The target, an S-layer homology domain-containing protein from Lysinibacillus: MHLAYTDLNGFWGAKEVAILEEYGLIDIFNGEKFEPKKPVTREEMAYITARYLEGMEVDVAQVSKNNSFTDKNQMRQETVEAIGLLQHLGILNGTNGKFNPKGNLTRAEVSKILTLTLMLVSEEE

The starting design, a 67-residue minibinder: MSKLKPEDISKQIGILLIMIHLAKEMGVPISEIKELLKKLIEKNKKKDPEVADFFKEILKLVEEEFN

The two are predicted to dock like this:
């Protein structure tokens, strides 16, 4: 049995986090803490969204994952392609050639990401 | 076309619940999330009932946790 994060007491998604950790699906939150109250960064959201699309088998094989952001050296290695993918899908974008991977998302950005991602899954034949 | 498999359903429920949690923590109203799920259920009910059932399960879990 894989050990749960130490900071999930009272978190309604604790069981789901443990399942995803066992399958390696949320490894961007590696370490002893998940930090459920911490604002999500732009690169963390990009990673989770891309893993969702992959797991739902949305056909993105023909979509470029190229990442040409001028600040990609500030990205975690595991988020680089996820960010490129979401940019080309139009789900999450940068400004003036920069992505700002460590910045926090706004409420509007998160709502847009969730809506566009679920609509993409729903658009499957 | 994508089809949801049993082991994939459990994983995908988990990922979407995390995404919903993140949206809630960033201030997206739960009512907005429920409305989106209801629209997606209706859109897929006849065309792709497995996708509609997936969104129904998510809506049920959200309603149980956030009533």
């Amino acid at each position: 049995m894989h050990l749960a994060y130490t900071d999930l007491n009272g978190f309604w998604g604790a069981k789901e986090v443990a399942i995803l950790e066992e399958y390696g699906l949320i490894d961007i939150f590696n370490g002893e803490k998940f930090e459920p109250k911490k604002p999500v960064t732009r690169e963390e959201m990009a990673y989770i969204t891309a893993r969702y699309l992959e797991g739902m088998e949305v056909d993105v094989a023909q979509v470029s994952k190229n990442n040409s952001f001028t600040d990609k050296n500030q990205m975690r290695q595991e988020t680089v392609e996820a960010i490129g993918l979401l940019q080309h899908l139009g789900i999450l974008n940068g400004t003036n050639g920069k992505f700002n991977p460590k910045g926090n998302l706004t409420r509007a950005e998160v709502s847009k990401i969730l809506t566009l991602t679920l609509m993409l899954v729903s658009e499957e034949e | 076309m994508s089809k949801l498999k049993p082991e994939d359903i459990s994983k995908q429920i988990g990922i979407l619940l995390i995404m919903i949690h993140l949206a809630k923590e960033m201030g997206v109203p739960i009512s907005e999330i429920k409305e989106l799920l209801k629209k997606l259920i209706e859109k897929n009910k006849k065309k792709d009932p497995e996708v509609a059932d997936f969104f129904k399960e998510i809506l049920k879990l959200v309603e149980e946790e956030f009533n």

The site is largely helical and hydrophobic. Binder helix 1 lies against target Leu20, Val40, Ile48 and Tyr52, helix 2 follows target Ser111 to Glu123, and helix 3 reaches target Trp12 and Met56. All structures and binding outcomes here are predictions, with no affinity measurements behind them. Each mutant is built from the baseline, the best binder so far, and compared with it.

## Position 33

What does p.Ile33Ala do to a helix 2 residue that only grazes target Leu114? The mutant is far less likely to bind, by the model, and is dropped. No reliable pose emerges. So slight a contact hardly explains this; isoleucine may support the binder's own fold.

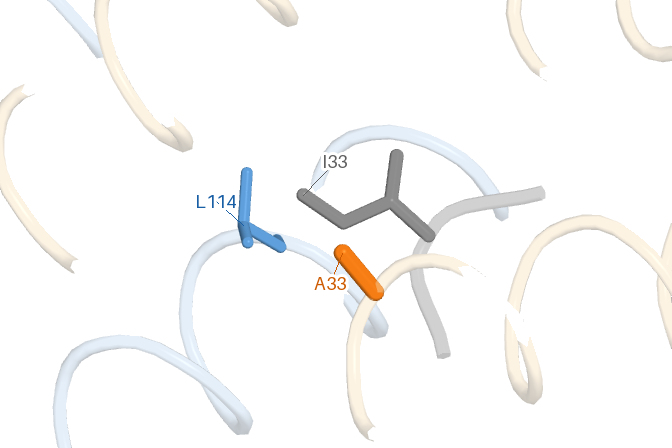
The p.Ile33Ala site beside target Leu114, with the old side chain gray, the new one orange and the target blue. Only one of the repeated predictions is pictured each time, with dashes for its possible hydrogen bonds; a bond that most other predictions lack is treated as absent in the text.

## Position 12

Binder Gln12 rests on target Gly55 and Met56, so what follows from p.Gln12Asn? Predicted affinity falls, and glutamine stays. The mutant cannot be placed with confidence; perhaps an amide one carbon shorter cannot reach those partners.

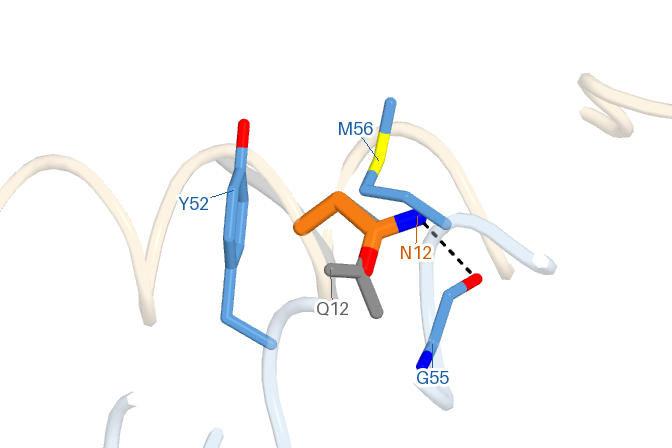
The p.Gln12Asn site with target Tyr52, Gly55 and Met56.

## Positions 16 and 17

How does p.Leu16Met + p.Leu17Phe fare, when the first leucine meets target Tyr52 and Leu118 and the second target Trp12 and Glu16? The mutant is expected to be a weaker binder and is set aside. With no dependable pose, contacts cannot explain why, and either mutation could be responsible.

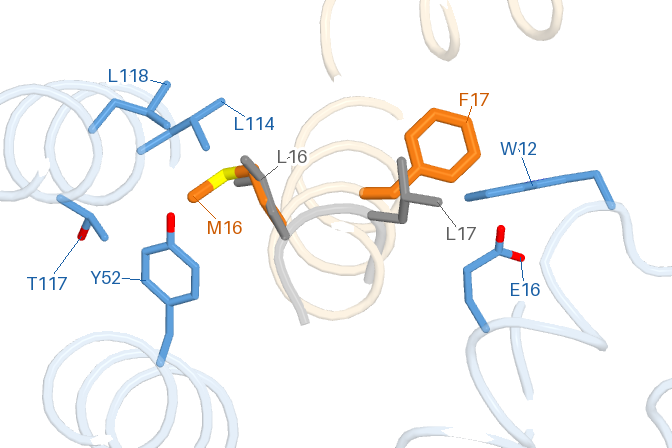
Mutations p.Leu16Met + p.Leu17Phe among target Trp12, Glu16, Tyr52 and Leu118.

## Positions 14 and 22

Binder Gly14 skims target Glu16 and Leu20, and binder Leu22 touches target Val40. What comes of p.Gly14Ser + p.Leu22Phe? Predicted affinity rises sharply, and both mutations enter the baseline.

The serine lies against target Glu16, Ile19 and Leu20, while the phenylalanine nestles among target Phe29, Phe34, Val40, Met45 and Ile48. The ring plausibly fills a hydrophobic pocket that leucine leaves partly empty, though replacing a flexible glycine may also steady the helix.

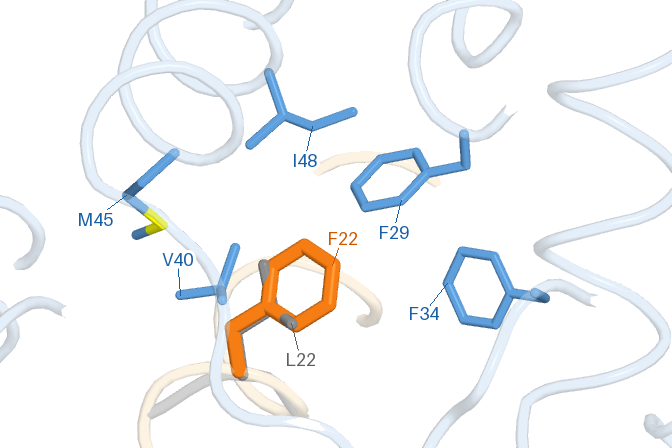
The p.Leu22Phe site with target Phe29, Phe34, Val40, Met45 and Ile48.

## Positions 26 and 28

Binder Met26 contacts target Pro39, Leu105 and Val110; binder Val28, in a loop, contacts target Arg107, Val110 and Ser111. What does p.Met26Leu + p.Val28Gln change? The pair is predicted to be harmless but no better, so the baseline stands. Glutamine hydrogen-bonds to target Arg107, but both positions lose target Val110, and the changes may cancel.

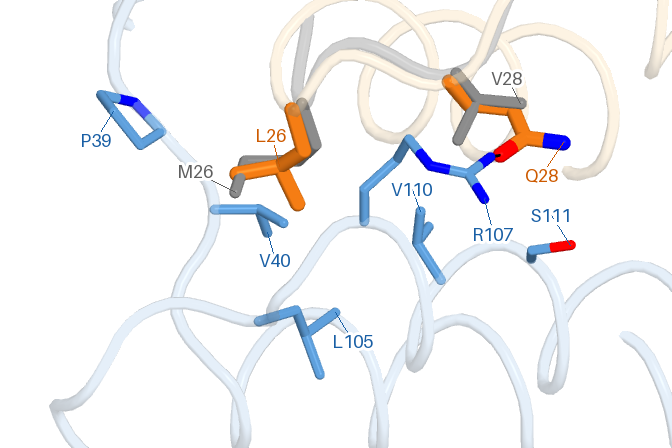
Mutations p.Met26Leu + p.Val28Gln near target Pro39, Leu105, Arg107 and Val110.

## Positions 22 and 55

With binder Phe22 in its pocket and binder Phe55 against target Leu118, what is the effect of p.Phe22Ser + p.Phe55Leu? It is predicted to destabilize the complex greatly, and both rings stay. The smaller replacements scarcely reach the target. An emptied hydrophobic pocket is a likely cause, although position 55 may contribute.

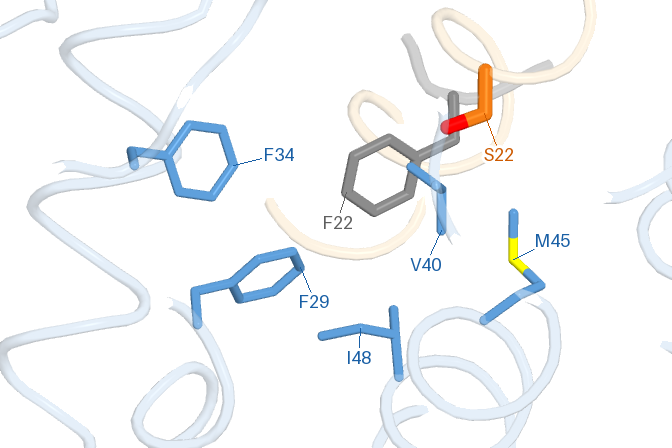
The p.Phe22Ser site amid target Phe29, Phe34, Val40, Met45 and Ile48.

## Positions 21 and 26

Binder His21 touches target Phe11 and Trp12 and hydrogen-bonds to the backbone of target Pro36; binder Met26 meets target Pro39, Leu105 and Val110. Where does p.His21Arg + p.Met26Phe lead? Predicted affinity falls steeply, and the pair is discarded.

Arginine forms a salt bridge with target Glu16 in place of histidine's contacts, phenylalanine loses target Pro39, and the binder shifts. One new charge pair apparently cannot offset the disruption.

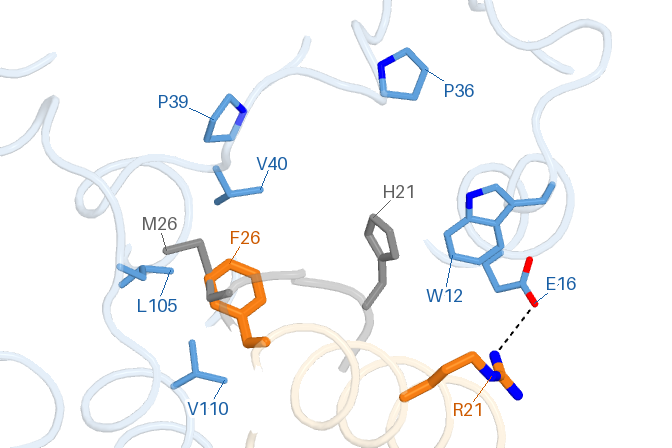
Mutations p.His21Arg + p.Met26Phe with target Trp12, Glu16, Pro36, Pro39 and Leu105.

## Positions 15 and 21

What about p.Ile15Val + p.His21Met, replacing that same histidine and an isoleucine lying on target Leu20, Ile48 and Tyr52? The combination is predicted to be harmful and is not kept. Valine retains all three partners, and methionine adds target Phe34 but cannot make the hydrogen bond to target Pro36. That loss may matter, as may valine's smaller size.

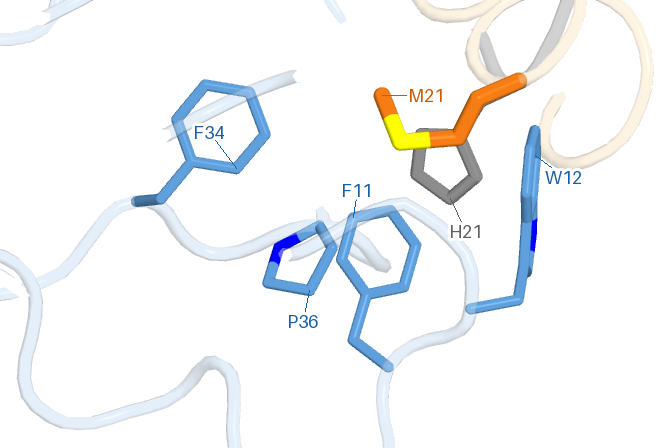
The p.His21Met site with target Phe11, Trp12, Phe34 and Pro36.

## Position 4

How does the binder respond to p.Leu4Lys, at a loop residue leaning on target Met56? Predicted affinity holds about level, and the baseline is unchanged. Lysine largely leaves that contact, but binder Met1 takes it up, possibly compensating.

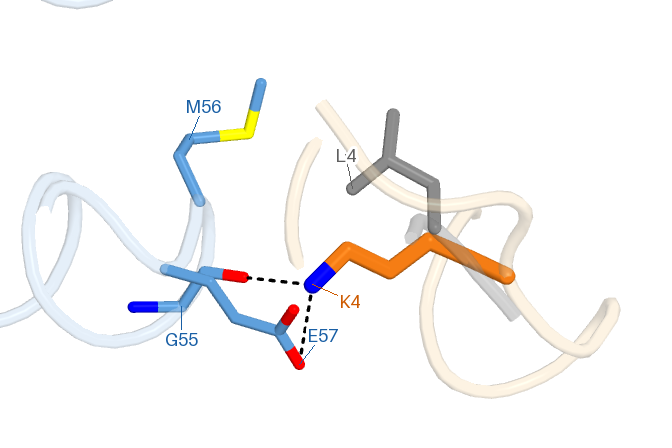
The p.Leu4Lys site near target Gly55, Met56 and Glu57.

## Positions 19 and 44

Binder Met19 sits among target Met45, Ile48, Thr49 and Tyr52, while binder Asn44 brushes target Ser122. What does p.Met19Ile + p.Asn44Trp bring? The mutant is about as likely to bind, by the model, and is not adopted. Isoleucine keeps only target Ile48 and Tyr52, a loss that tryptophan's contact with target Val121 may balance.

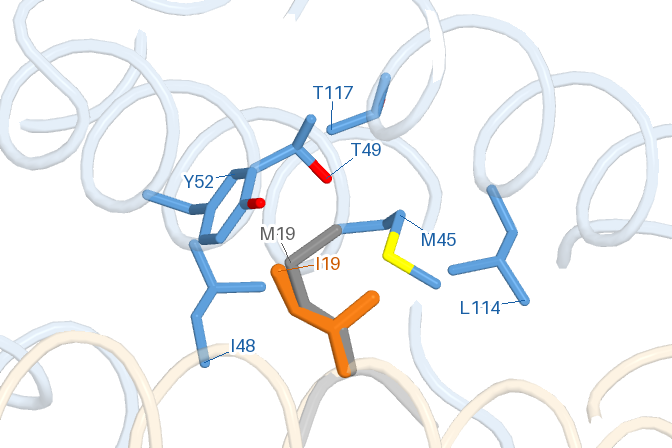
The p.Met19Ile site with target Met45, Ile48, Thr49 and Tyr52.

## Position 23

What happens with p.Ala23Leu, where alanine just reaches target Val110 and Leu114? The mutant is expected to be a much weaker binder, so alanine remains. Leucine presses on both residues, but binder Leu4 and Gln12 lose contacts far away. The added bulk may lever helix 1 out of its close fit.

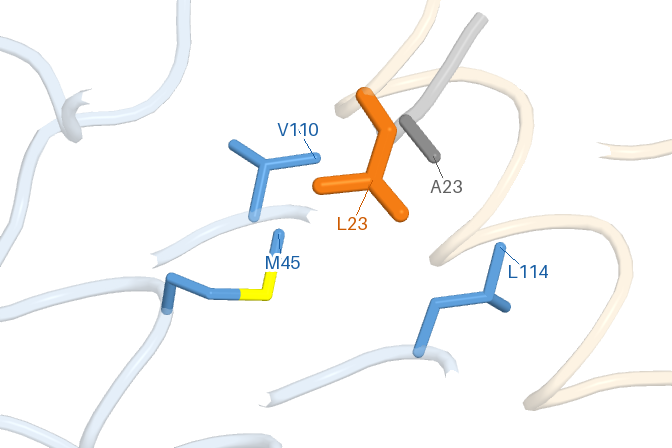
The p.Ala23Leu site beside target Met45, Val110 and Leu114.

## Positions 15 and 25

Binder Ile15 touches target Leu20, Ile48 and Tyr52, and binder Glu25 forms a salt bridge with target Lys37. How does p.Ile15Val + p.Glu25Lys compare? It is predicted to destabilize the complex and is left behind. Valine loses target Ile48 this time, and the salt bridge gives way to two neighboring positive charges. Either could hurt; notably, both mutants carrying this valine fall in predicted affinity.

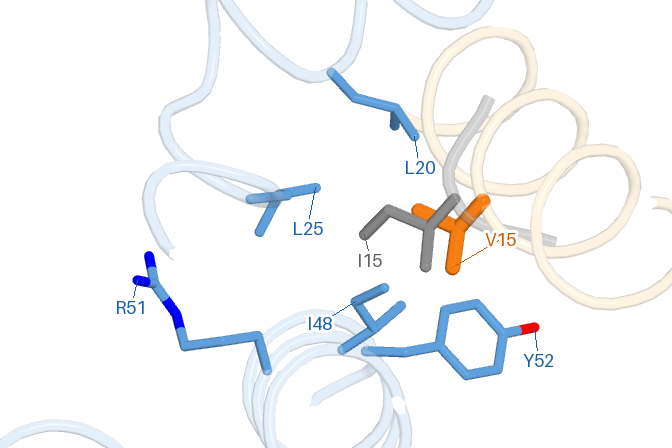
The p.Ile15Val site with target Leu20, Ile48 and Tyr52.

## Positions 11 and 27

What results from p.Lys11Met + p.Gly27Trp, given that the lysine lies along target Tyr23 and Leu25 and the glycine grazes target Arg107? Predicted affinity hardly moves, and neither mutation is retained. Methionine keeps both partners and adds target Gly55, suggesting that this contact needs no charge. Tryptophan still makes little contact.

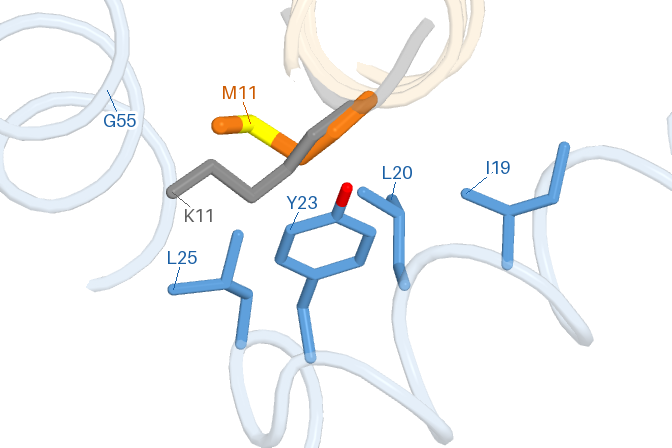
The p.Lys11Met site near target Tyr23, Leu25 and Gly55.

## Position 54

In helix 3, binder Phe54 covers target Tyr52 and Met56. What does p.Phe54Tyr do? It is predicted to be helpful and joins the baseline. The ring keeps both contacts and gains a hydrogen bond to target Tyr52. Because the hydroxyl is the only addition, that bond is the likely reason.

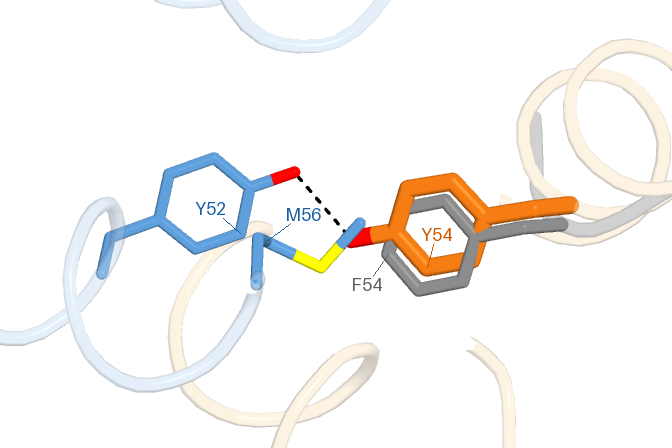
The p.Phe54Tyr site with target Tyr52 and Met56.

## Positions 26 and 66

With binder Met26 against target Pro39, Leu105 and Val110, and binder Phe66 against target Trp12, how does p.Met26Tyr + p.Phe66Leu fare? The mutant is expected to be a stronger binder and becomes the baseline.

Both positions keep their partners. Tyrosine also reaches target Val40 and Asn104 and hydrogen-bonds to the backbone of target Val40 and Leu105. Its hydroxyl can both donate and accept, which probably suits these loops, although the leucine's share is not isolated.

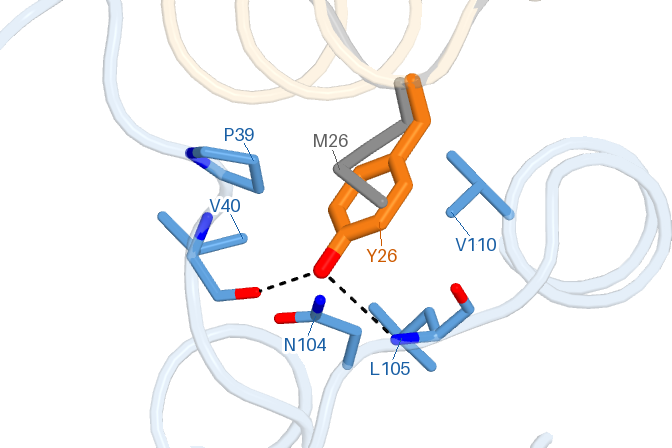
The p.Met26Tyr site among target Pro39, Val40, Asn104, Leu105 and Val110.

## Positions 16 and 51

Binder Leu16 spans target Tyr52 and Leu118, and binder Val51 lightly touches target Ser122. What follows from p.Leu16Ile + p.Val51Met? The mutant is much less likely to bind, by the model, and is dropped. Isoleucine loses target Tyr52, methionine finds no lasting partner, and the binder moves. Branching near the backbone may fit poorly at position 16, or methionine may disturb the helical bundle.

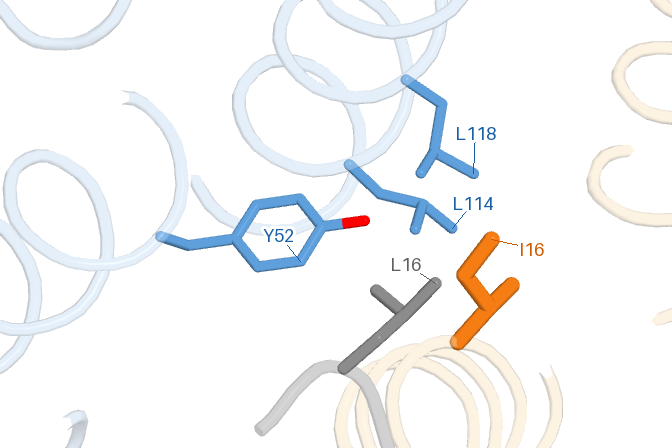
The p.Leu16Ile site with target Tyr52, Leu114 and Leu118.

## The resulting design

The best design overall: MSKLKPEDISKQISILLIMIHFAKEYGVPISEIKELLKKLIEKNKKKDPEVADYFKEILKLVEEELN

It carries p.Gly14Ser + p.Leu22Phe + p.Met26Tyr + p.Phe54Tyr + p.Phe66Leu. Its interface is confidently modelled, and it is expected to be a far stronger binder than the start.

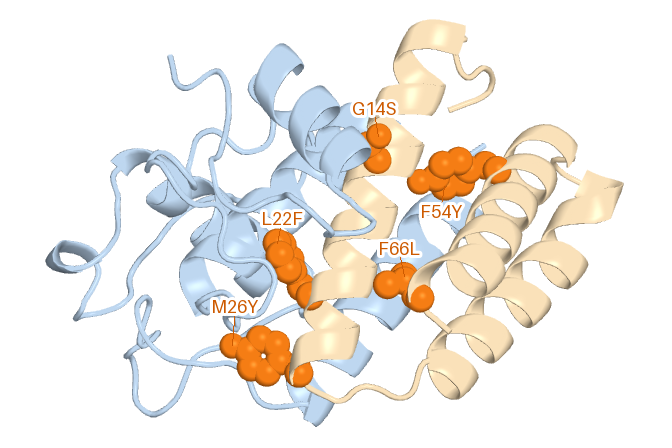
The final complex, with the target pale blue, the binder pale orange and the changed side chains as orange spheres.

The predictions favor three aromatic anchors on the binder: Phe22 in the hydrophobic pocket, Tyr26 bonding to the target's loop backbone, and Tyr54 bonding to target Tyr52. Only the last is tested alone; the others arrive with binder Ser14 and Leu66, respectively. Around them, the predictions favor keeping the binder's hydrophobic Ile15, Leu16 and Ile33, hydrogen-bonding Gln12 and His21, and small Ala23. Binder positions 4, 11 and 27 appear more tolerant.

The predictions argue against added bulk at binder position 23 and shorter side chains at 12 or 33. With less certainty, since these mutations come in pairs, they also argue against valine at 15, lysine at 25 and a small polar residue at 22.